The target was an MmcQ/YjbR family DNA-binding protein from the Sinorhizobium/Ensifer group: MLTEELEKLALSLPGTQENAHFGTRDFRVGKRIFMSLPEAGRVVFKFTRDQQRMLLEMEPGVCAAVPGGWGDRGWTSLYFVGADEELIRQSMETAWRNVAPKNLVRKNGRH

The starting binder was an antibody Fv: VH: QVQLVQSGAEVKKPGASVKVSCKAFGYTFTKHVIHWVRQAPGQGLEWVGWISPDDGETNYAQKFQGRVTMTRDTSISTAYMELSRLRSDDTAVYYCARQERNRVDLDIWGQGTMVTVSS VL: DIQMTQSPSSVSASVGDRVTIACRASESSDGIVNWYQQRPGKAPQLLIYAASILQSGVPSRFSGSGSGTDFTLTINSLQPEDFATYYCQQMWGDTLTFGGGTKLEIK

Computed backbone of the complex, before any changes:
């Protein structure tokens, strides 16, 4: 998946806007960041610790916890070059749900 | 059985180009990424770049930008690496290697192609 | 760019020895580290991926560990076929970087 496709997918999620912090691109719902793009080929998602543990058990070859305290809080890297598009999509939606307002989550998840 | 089979050894003069082929067997060629890695005699491994055979997207190591072109032919499950404006320090064994989907390691390697650049 | 530094560059050991090879990344990252074995005159072969997971068919005497910047490969009870060169590798973003290699020689 190309970086541009990843960006388009992120912006398709309700209430999502692109921003930056300390020169790193991020994607937010309101003031809450759910993903960042620190470099080409790598995306970081905000997961709960249980979601992170599950993903690292299932896909240890393409995902890793961010070092230090951020990783301990559930922030997880995914290397999206060569990754399955559905893995990327599901991970992104999971991260978005963790920060989006409940009424927005209810609308998106009730298809 | 899964394997990558490369074209034979090449001898080139400085300033020429070389094109190495890498044919995939035993797996769906378009589902996995192909990397090129070289090794000069007595030296370590050096990453050259990758190609995604599905859409032809490429990425090259900075050192090779402007001199390397990676292509593929999905009808014959074959990847190519072309290196232009050859110099004597391009003398190396050139490997292709597969990155399996949802992995970032190189699990299957070709046998290598010796490219010798001498005046 | 992340640089990978391997140490030692070479080591002499005897059959039955325990050998540890280190790989250090130039900065703390969440990069995924993999290990390869290269026998003389042969292509590299994947040994360990994701720092500690053995590739299928790799003997249990091999193990990997580490996180952040510091990674190790350990061979317990060295066998004759283990005399080879070992490389660490990291995917960082959309690029790969190899360590300089560690040559394991018979004493």
């Amino acid at each position: 998946m190309l970086t541009e496709e990843l960006e388009k997918l992120a912006l398709s999620l309700p209430g999502t806007q692109e921003n930056a912090h300390f020169g790193t691109r991020d994607f937010r719902v309101g003031k809450r960041i759910f993903m960042s793009l620190p470099e080409a080929g790598r995306v970081v998602f905000k997961f709960t610790r249980d979601q992170q543990r599950m993903l690292l058990e299932m896909e240890p070859g393409v995902c890793a916890a961010v070092p230090g305290g951020w990783g301990d809080r559930g922030w997880t890297s995914l290397y999206f070059v060569g990754a399955d598009e559905e893995l990327i999509r599901q991970s992104m939606e999971t991260a978005w749900r963790n920060v989006a307002p409940k009424n927005l989550v209810r609308k998106n998840g009730r298809h | 059985q899964v394997q990558l089979v490369q074209s034979g050894a090449e001898v080139k003069k400085p300033g020429a180009s070389v094109k190495v082929s890498c044919k995939a067997f035993g797996y769906t060629f378009t589902k996995h990424v192909i990397h090129w890695v070289r090794q000069a005699p007595g030296q370590g491994l050096e990453w050259v770049g990758w190609i995604s055979p599905d859409d032809g997207e490429t990425n090259y190591a900075q050192k090779f930008q402007g001199r390397v072109t990676m292509t593929r032919d999905t009808s014959i499950s074959t990847a190519y690496m072309e290196l232009s404006r050859l110099r004597s320090d391009d003398t190396a064994v050139y490997y292709c290697a597969r990155q399996e989907r949802n992995r970032v390691d190189l699990d299957i390697w070709g046998q290598g192609t010796m490219v010798t650049v001498s005046s | 760019d992340i640089q990978m530094t391997q140490s030692p560059s070479s080591v002499s050991a005897s059959v039955g020895d325990r050998v540890t090879i280190a790989c250090r990344a130039s900065e703390s990252s969440d990069g995924i580290v993999n290990w390869y074995q290269q026998r003389p005159g042969k292509a590299p072969q994947l040994l360990i991926y994701a720092a500690s997971i053995l590739q299928s068919g790799v003997p249990s005497r091999f193990s990997g560990s580490g996180s952040g910047t510091d990674f190790t490969l350990t061979i317990n009870s060295l066998q004759p076929e283990d005399f080879a060169t070992y490389y660490c590798q990291q995917m960082w973003g959309d690029t790969l970087t190899f360590g300089g290699g560690t040559k394991l020689e018979i004493k």

The site centred on the target's strand residue Tyr79 and two loop stretches, Glu59 to Val62 and Val81 to Asp84, with Glu39 to Arg42 alongside. Binder residues are marked heavy or light, and unmarked residues are the target's; numbering is sequential along each chain. All structures and effects here came from computational prediction and may not reflect real binding. Each mutant was compared with its parent, the best design up to that point.

The first mutant combined heavy Glu57Leu, light Ser29Val and light Asp30Trp. Heavy Glu57 had rested against Leu2. In CDR-L1, light Ser29 had grazed Pro67, while light Asp30 formed a salt bridge with Arg42 and hydrogen bonds with Ser77 and Tyr79. The mutations greatly weakened predicted binding, and no reliable complex emerged. Replacing a charged anchor with a bulky indole was a plausible cause, though the three effects could not be separated.

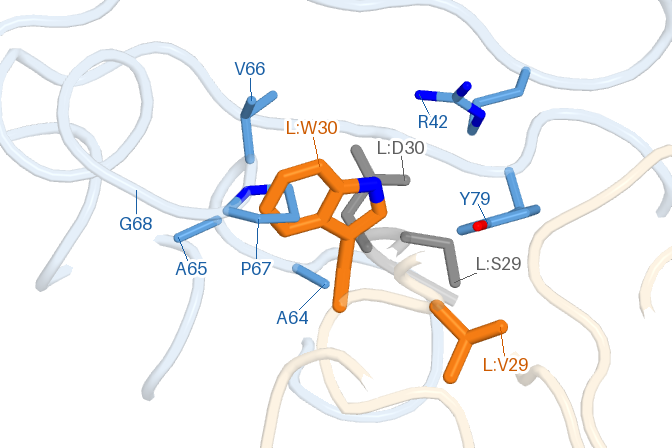
Light Asp30Trp and Ser29Val are laid onto the parent's pose near Arg42, Pro67 and Tyr79, with old side chains gray, new ones orange and target residues blue. Throughout, dashed lines are the polar contacts of just the one model drawn; the description keeps to bonds found in a majority of the models.

Light Trp92Arg replaced a CDR-L3 tryptophan that had leaned on Glu39 and hydrogen-bonded to it. This variant was predicted to bind the target better, and it became the parent. The arginine only brushed Glu39 and Tyr79, so direct contacts did not explain the gain; a positive charge near acidic Glu39 may have helped.

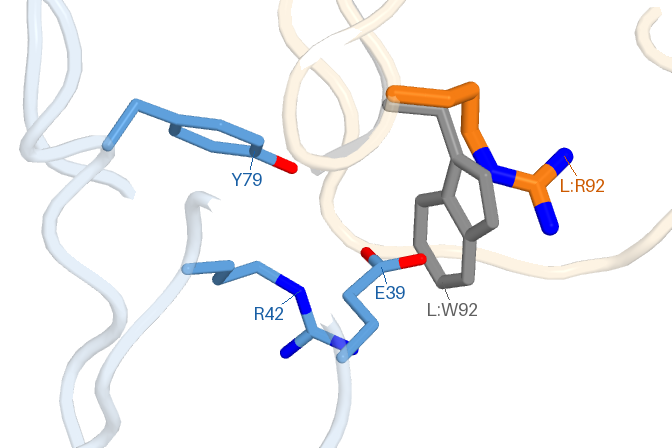
Light Trp92Arg is shown with Glu39, Arg42 and Tyr79.

Two changes were then made, heavy Trp50Ile and heavy Arg101Gly. The CDR-H2 tryptophan had covered Val81, and the CDR-H3 arginine had lain along Ala83 and Asp84. The computed outcome was a steep decline. The binder could not be placed with confidence, perhaps because two supports for the same target loop had shrunk at once.

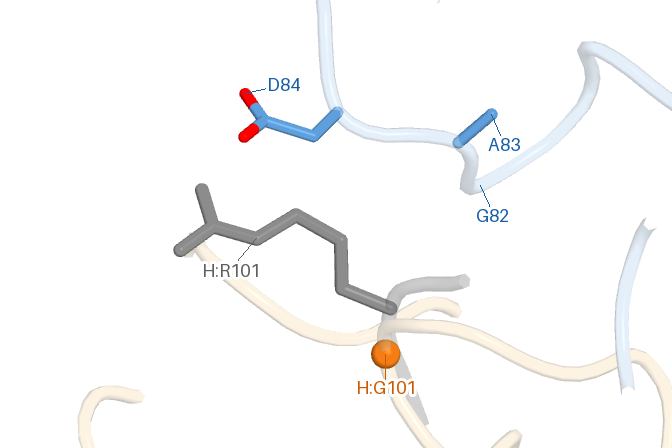
Heavy Arg101Gly is overlaid on the parent's pose beside Gly82, Ala83 and Asp84.

Mutant light Asp30Glu lengthened the acid that had paired with Arg42, touched Pro67 and hydrogen-bonded to Ser77. Predicted binding was preserved, and the parent stayed. Glutamate kept the salt bridge and made a hydrogen bond to Tyr79, suggesting that charge mattered more here than exact reach.

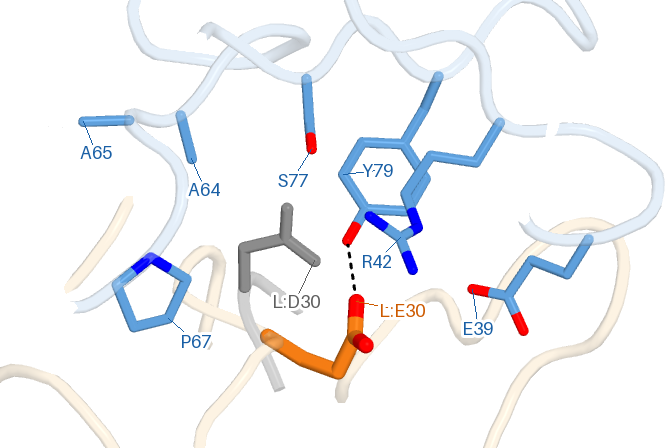
Light Asp30Glu appears among Arg42, Pro67, Ser77 and Tyr79.

Heavy Trp50Phe came with light Ile32Phe, altering the ring against Val81 and an isoleucine nestled against Val62, Cys63 and Tyr79. In a word, the prediction was worse, and by a wide margin. Heavy Phe50 still met Val81 and light Phe32 reached additionally to Gly61 and Ala64, but light Gly93 and light Asp94 lost their backbone hydrogen bonds to Glu39 and Ala40. The added bulk at light 32 may have displaced neighbouring CDR-L3: more local contact need not mean a better fit.

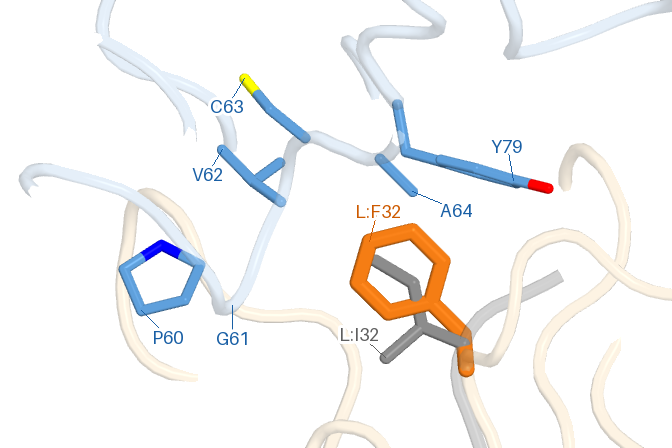
Light Ile32Phe is drawn with Pro60 through Ala64 and Tyr79.

Heavy Gln99Val removed a CDR-H3 amide that had hydrogen-bonded to the backbone of Val81. If this mutation were made, binding would be expected to be severely compromised. No dependable pose was found. Valine's side chain cannot form hydrogen bonds and branches close to the backbone, so either lost polarity or a distorted loop could have been responsible.

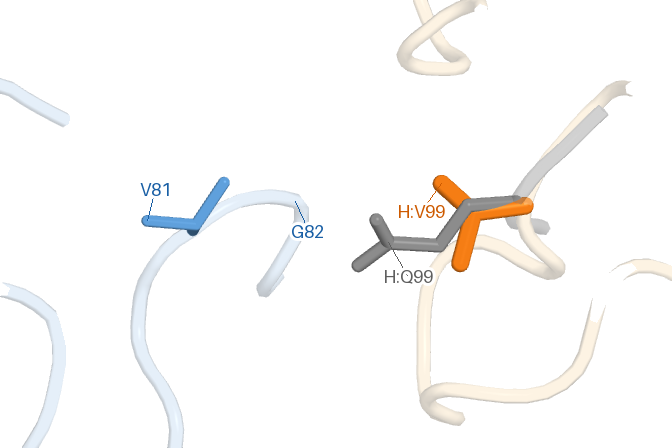
Heavy Gln99Val is placed on the parent's pose next to Val81 and Gly82.

Light Gly93Arg added a long side chain where the backbone had hydrogen-bonded to Glu39. It sharply weakened modelled binding and left the binder's placement uncertain. Although arginine had suited the adjacent position, this part of the loop probably needed glycine's small size or backbone freedom.

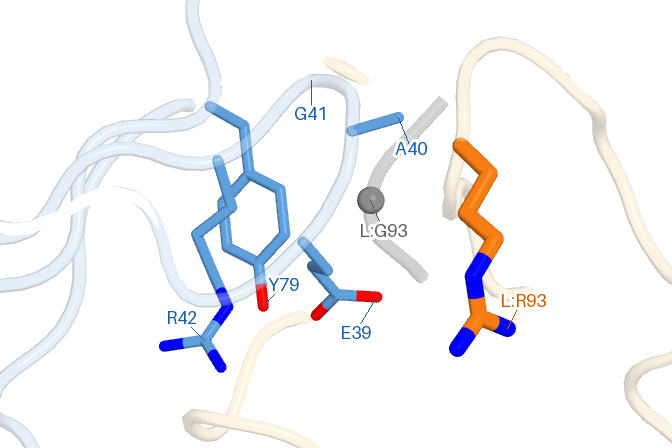
Light Gly93Arg is shown near Glu39 through Arg42 and Tyr79.

Heavy Arg101Ala, made alone, trimmed the side chain lying along Ala83 and Asp84. The variant was predicted to bind far worse. Alanine made no lasting contact, and light Asp30 also came away from Pro67. The arginine's length and positive charge near Asp84 likely helped to seat the whole binder.

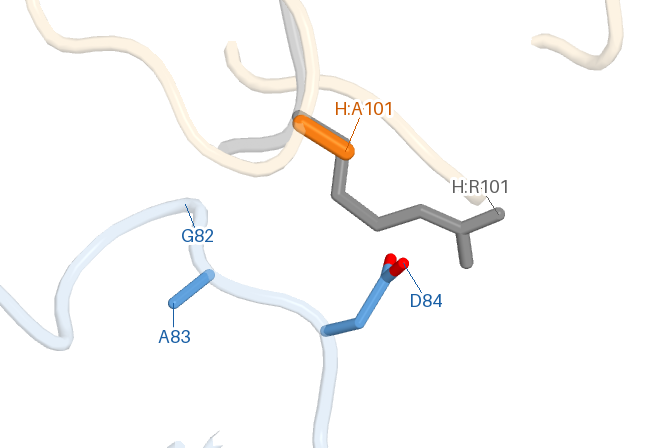
Heavy Arg101Ala appears beside Gly82, Ala83 and Asp84.

The next changes were heavy Val104Thr and light Asp94Val. Heavy Val104 had touched Val62 and Tyr79 and shared a backbone hydrogen bond with Gly61; light Asp94 had sat against Ala40 with a similar bond. The computed outcome was an improvement, and both were carried forward. Threonine kept the backbone bond and added a hydroxyl bond to Gly61, while light Val94 touched Ala40 without the hydrogen bond. Elsewhere, heavy Asn102 gained contacts with Asp84 and Leu87, although heavy Arg101 eased off Asp84 and light Gly93 let go of Glu39. Either the hydroxyl or the removal of an acid near Glu39 could have helped.

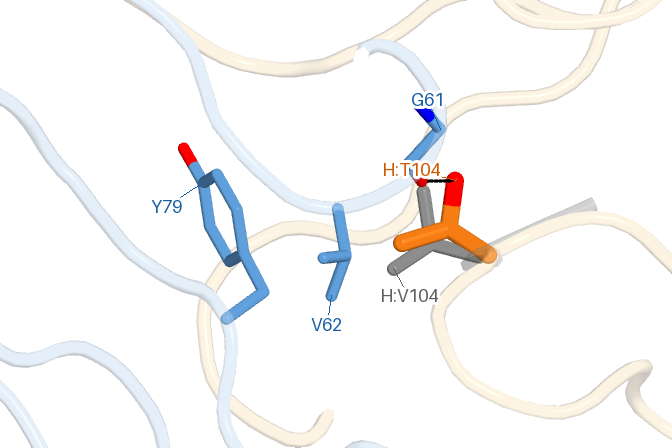
Heavy Val104Thr is drawn with Gly61, Val62 and Tyr79.

The mutant carrying heavy Glu57Phe and light Ser29Arg altered residues that had rested on Leu2 and skimmed Pro67, respectively. Predicted binding was greatly diminished. With no trustworthy complex to inspect, the cause remained open, though either larger side chain might have been hard to accommodate.

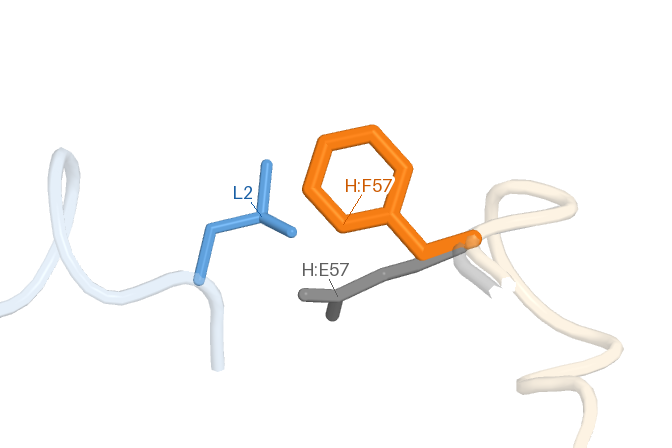
Heavy Glu57Phe is laid onto the parent's pose by Leu2.

Heavy Asp54Lys, heavy Glu100Thr and light Met91Tyr were introduced together. The aspartate had made no stable contact, the glutamate had just reached Gly82, and the methionine had pressed on Val81. Summed up in a word, the prediction was better, and this mutant became the parent. Heavy Lys54 formed a salt bridge with Glu85, light Tyr91 lay against Tyr79, and heavy Thr100 still only grazed Gly82. Heavy Asp55 gained contact with Leu2, while heavy Gln99 lost its bond to Val81. Shedding two acids and adding a base plausibly suited this acidic surface, but no single mutation could be credited.

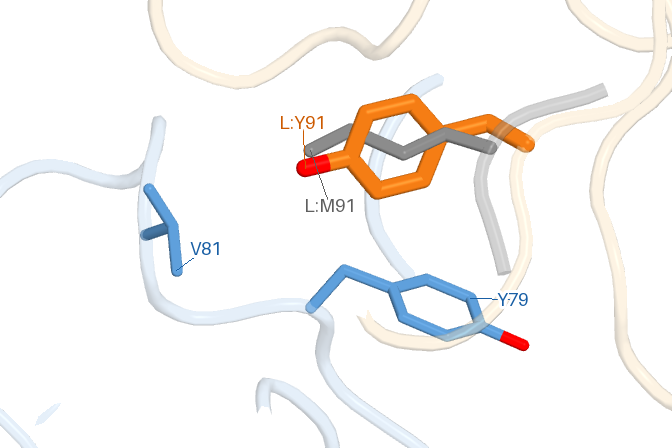
Light Met91Tyr is shown with Tyr79 and Val81.

Heavy Gln99Asn shortened an amide that by now only brushed Gly82. If it were made, binding would be expected to remain essentially untouched, so the parent was kept. Asparagine had no persistent target contact. This suggested that valine's earlier cost had involved shape or polarity within the loop more than the bond to Val81.

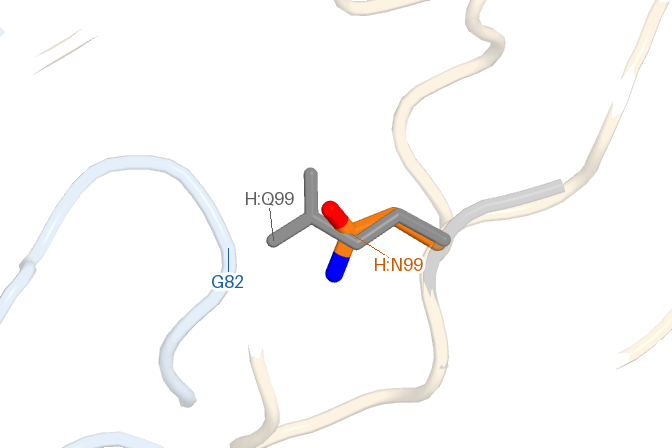
Heavy Gln99Asn appears near Gly82.

Heavy Thr104Ser was paired with light Gly31Asp. The threonine had bonded to Gly61 and touched Val62 and Tyr79, and the glycine backbone had bonded to Tyr79. The pair greatly weakened predicted binding. Serine held the Gly61 bonds but lost the nonpolar contacts, light Asp31 made no steady contact, and light Asp30 sat less closely against Arg42 and Ser77. The missing methyl group, a disturbed CDR-L1, or both may have been at fault.

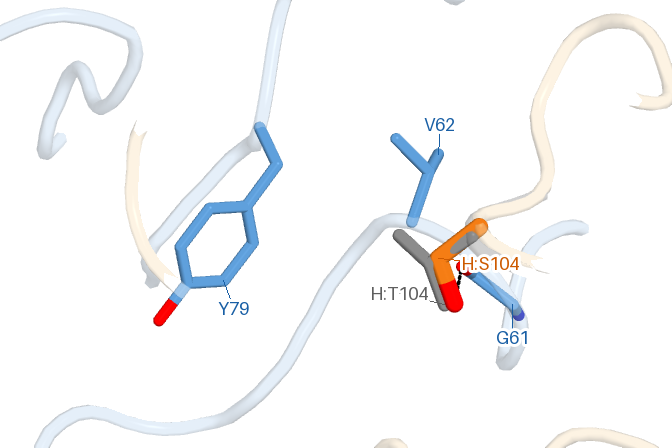
Heavy Thr104Ser is drawn beside Gly61, Val62 and Tyr79.

Light Tyr49Asn changed a framework residue in glancing contact with Gly61. The variant was predicted to bind about equally and was not adopted. Asparagine grazed the same residue, so the ring apparently contributed little.

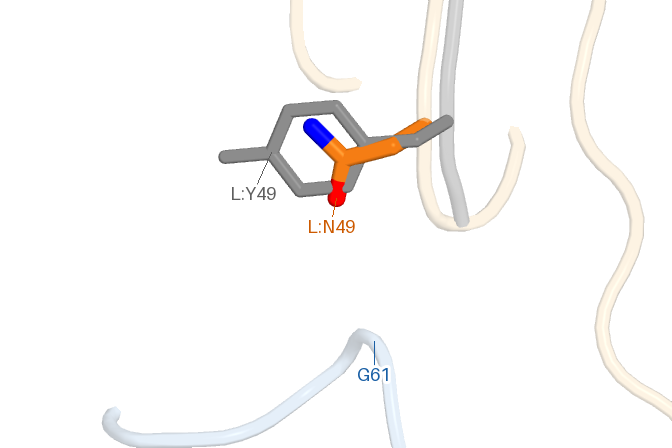
Light Tyr49Asn is shown next to Gly61.

Two light-chain changes followed, Ser28Ala and Val94Tyr. The serine had had no regular partner, and the valine had rested on Ala40. The modelled outcome was a decline. Light Ala28 stayed out of contact, while light Tyr94 hydrogen-bonded to Thr3, restored the backbone bond with Ala40 and reached Gly41 and Val81. These gains did not explain the result, although heavy Thr104 lost touch with Val62, hinting at a shifted fit.

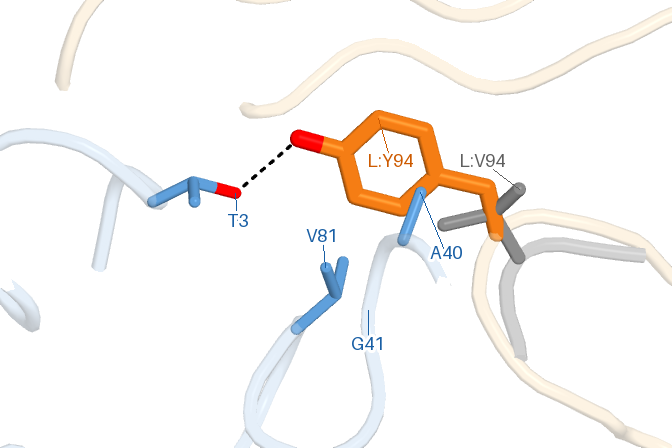
Light Val94Tyr appears among Thr3, Ala40, Gly41 and Val81.

Mutant heavy Trp50Met exchanged the ring covering Val81 for a flexible hydrophobic chain. Computed binding was preserved, and the parent remained. Methionine scarcely reached Val81, and heavy Asn102 lost contact with Glu59. The ring thus seemed dispensable, which cast suspicion on the partner mutations in the earlier heavy Trp50 mutants.

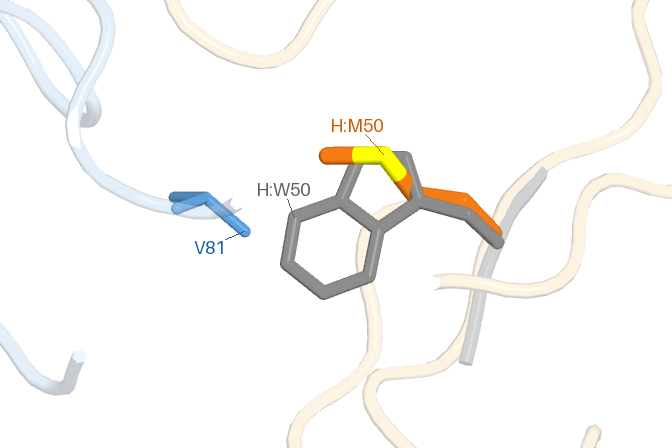
Heavy Trp50Met is drawn with Val81.

Heavy Asp55Arg, Asn102Ser and Arg103Leu came as a set. Heavy Asp55 had touched Leu2 and heavy Arg103 had touched Gly61, while heavy Asn102 had met Glu59 and hydrogen-bonded to Gly82 and Asp84. Put briefly, the prediction was much worse. No convincing complex resulted. Disrupting the asparagine's hydrogen bonds was a likely contributor, but that mutation was never tested alone.

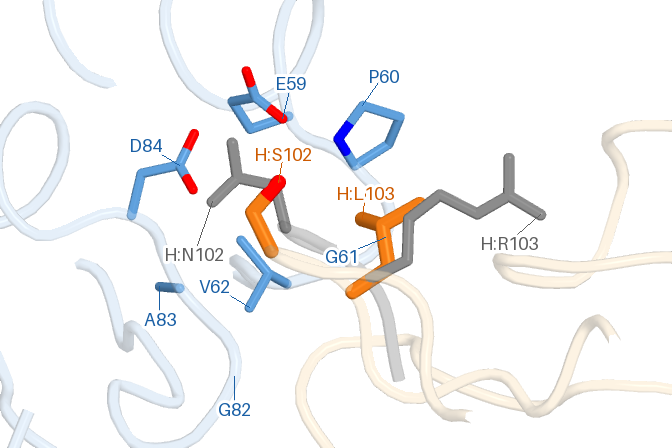
Heavy Asn102Ser and Arg103Leu are overlaid on the parent's pose with Glu59 through Val62 and Gly82 through Asp84.

Heavy Thr104Val restored the starting residue where threonine had bonded to Gly61 and contacted Val62 and Tyr79. If this reversal were made, binding would be expected to stay much the same, and threonine was retained. Valine kept the backbone bond to Gly61, and heavy Gln99 regained its bond to Val81. The hydroxyl therefore seemed optional, pointing to light Asp94Val as the likelier source of the earlier paired gain, although the parent had changed since.

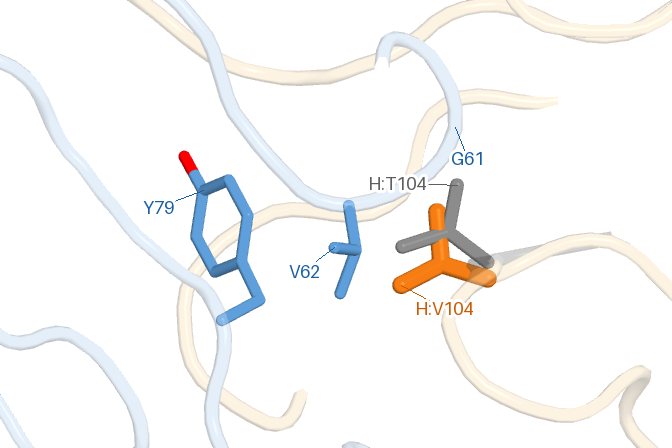
Heavy Thr104Val is shown with Gly61, Val62 and Tyr79.

The best design carried heavy Asp54Lys, Glu100Thr and Val104Thr with light Met91Tyr, Trp92Arg and Asp94Val, and was predicted to bind far better than the start: VH: QVQLVQSGAEVKKPGASVKVSCKAFGYTFTKHVIHWVRQAPGQGLEWVGWISPKDGETNYAQKFQGRVTMTRDTSISTAYMELSRLRSDDTAVYYCARQTRNRTDLDIWGQGTMVTVSS VL: DIQMTQSPSSVSASVGDRVTIACRASESSDGIVNWYQQRPGKAPQLLIYAASILQSGVPSRFSGSGSGTDFTLTINSLQPEDFATYYCQQYRGVTLTFGGGTKLEIK

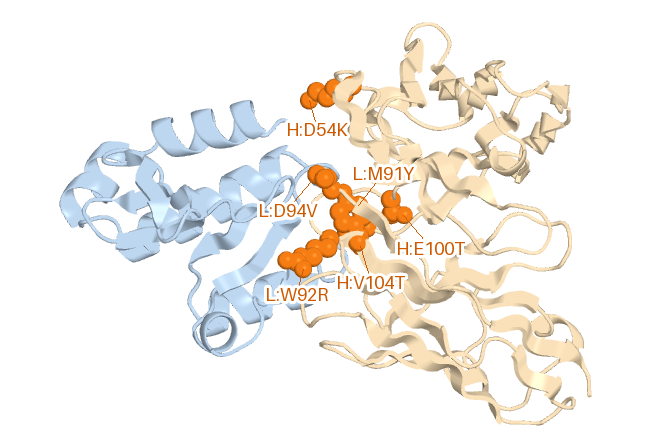
The whole final complex is shown with the target pale blue, the binder pale orange and side chains that differ from the start as orange spheres.

Overall, the predictions favored charges matched to a largely acidic site. In the confidently modelled final complex, light Arg92 paired with Glu39, heavy Arg101 with Asp84 and heavy Lys54 with Glu85, and single mutants supported the two arginines. Basic Arg42 was the exception, taking either aspartate or glutamate at light 30. Around Tyr79 and Val62, the favored design used light Ile32, light Tyr91 and a branched threonine or valine at heavy 104. It also kept heavy Asn102 for hydrogen bonds to Gly82 and Asp84, an amide at heavy 99 and a compact valine at light 94. Heavy 50 tolerated methionine, and light 49 asparagine.

The predictions argued against shortening heavy Arg101, placing valine at heavy 99 or putting arginine in place of light Gly93. Less certainly, because the evidence came from combined mutations, they disfavored replacing light Gly31 and putting large aromatic rings at light 30, 32 or 94, even where a ring added contacts.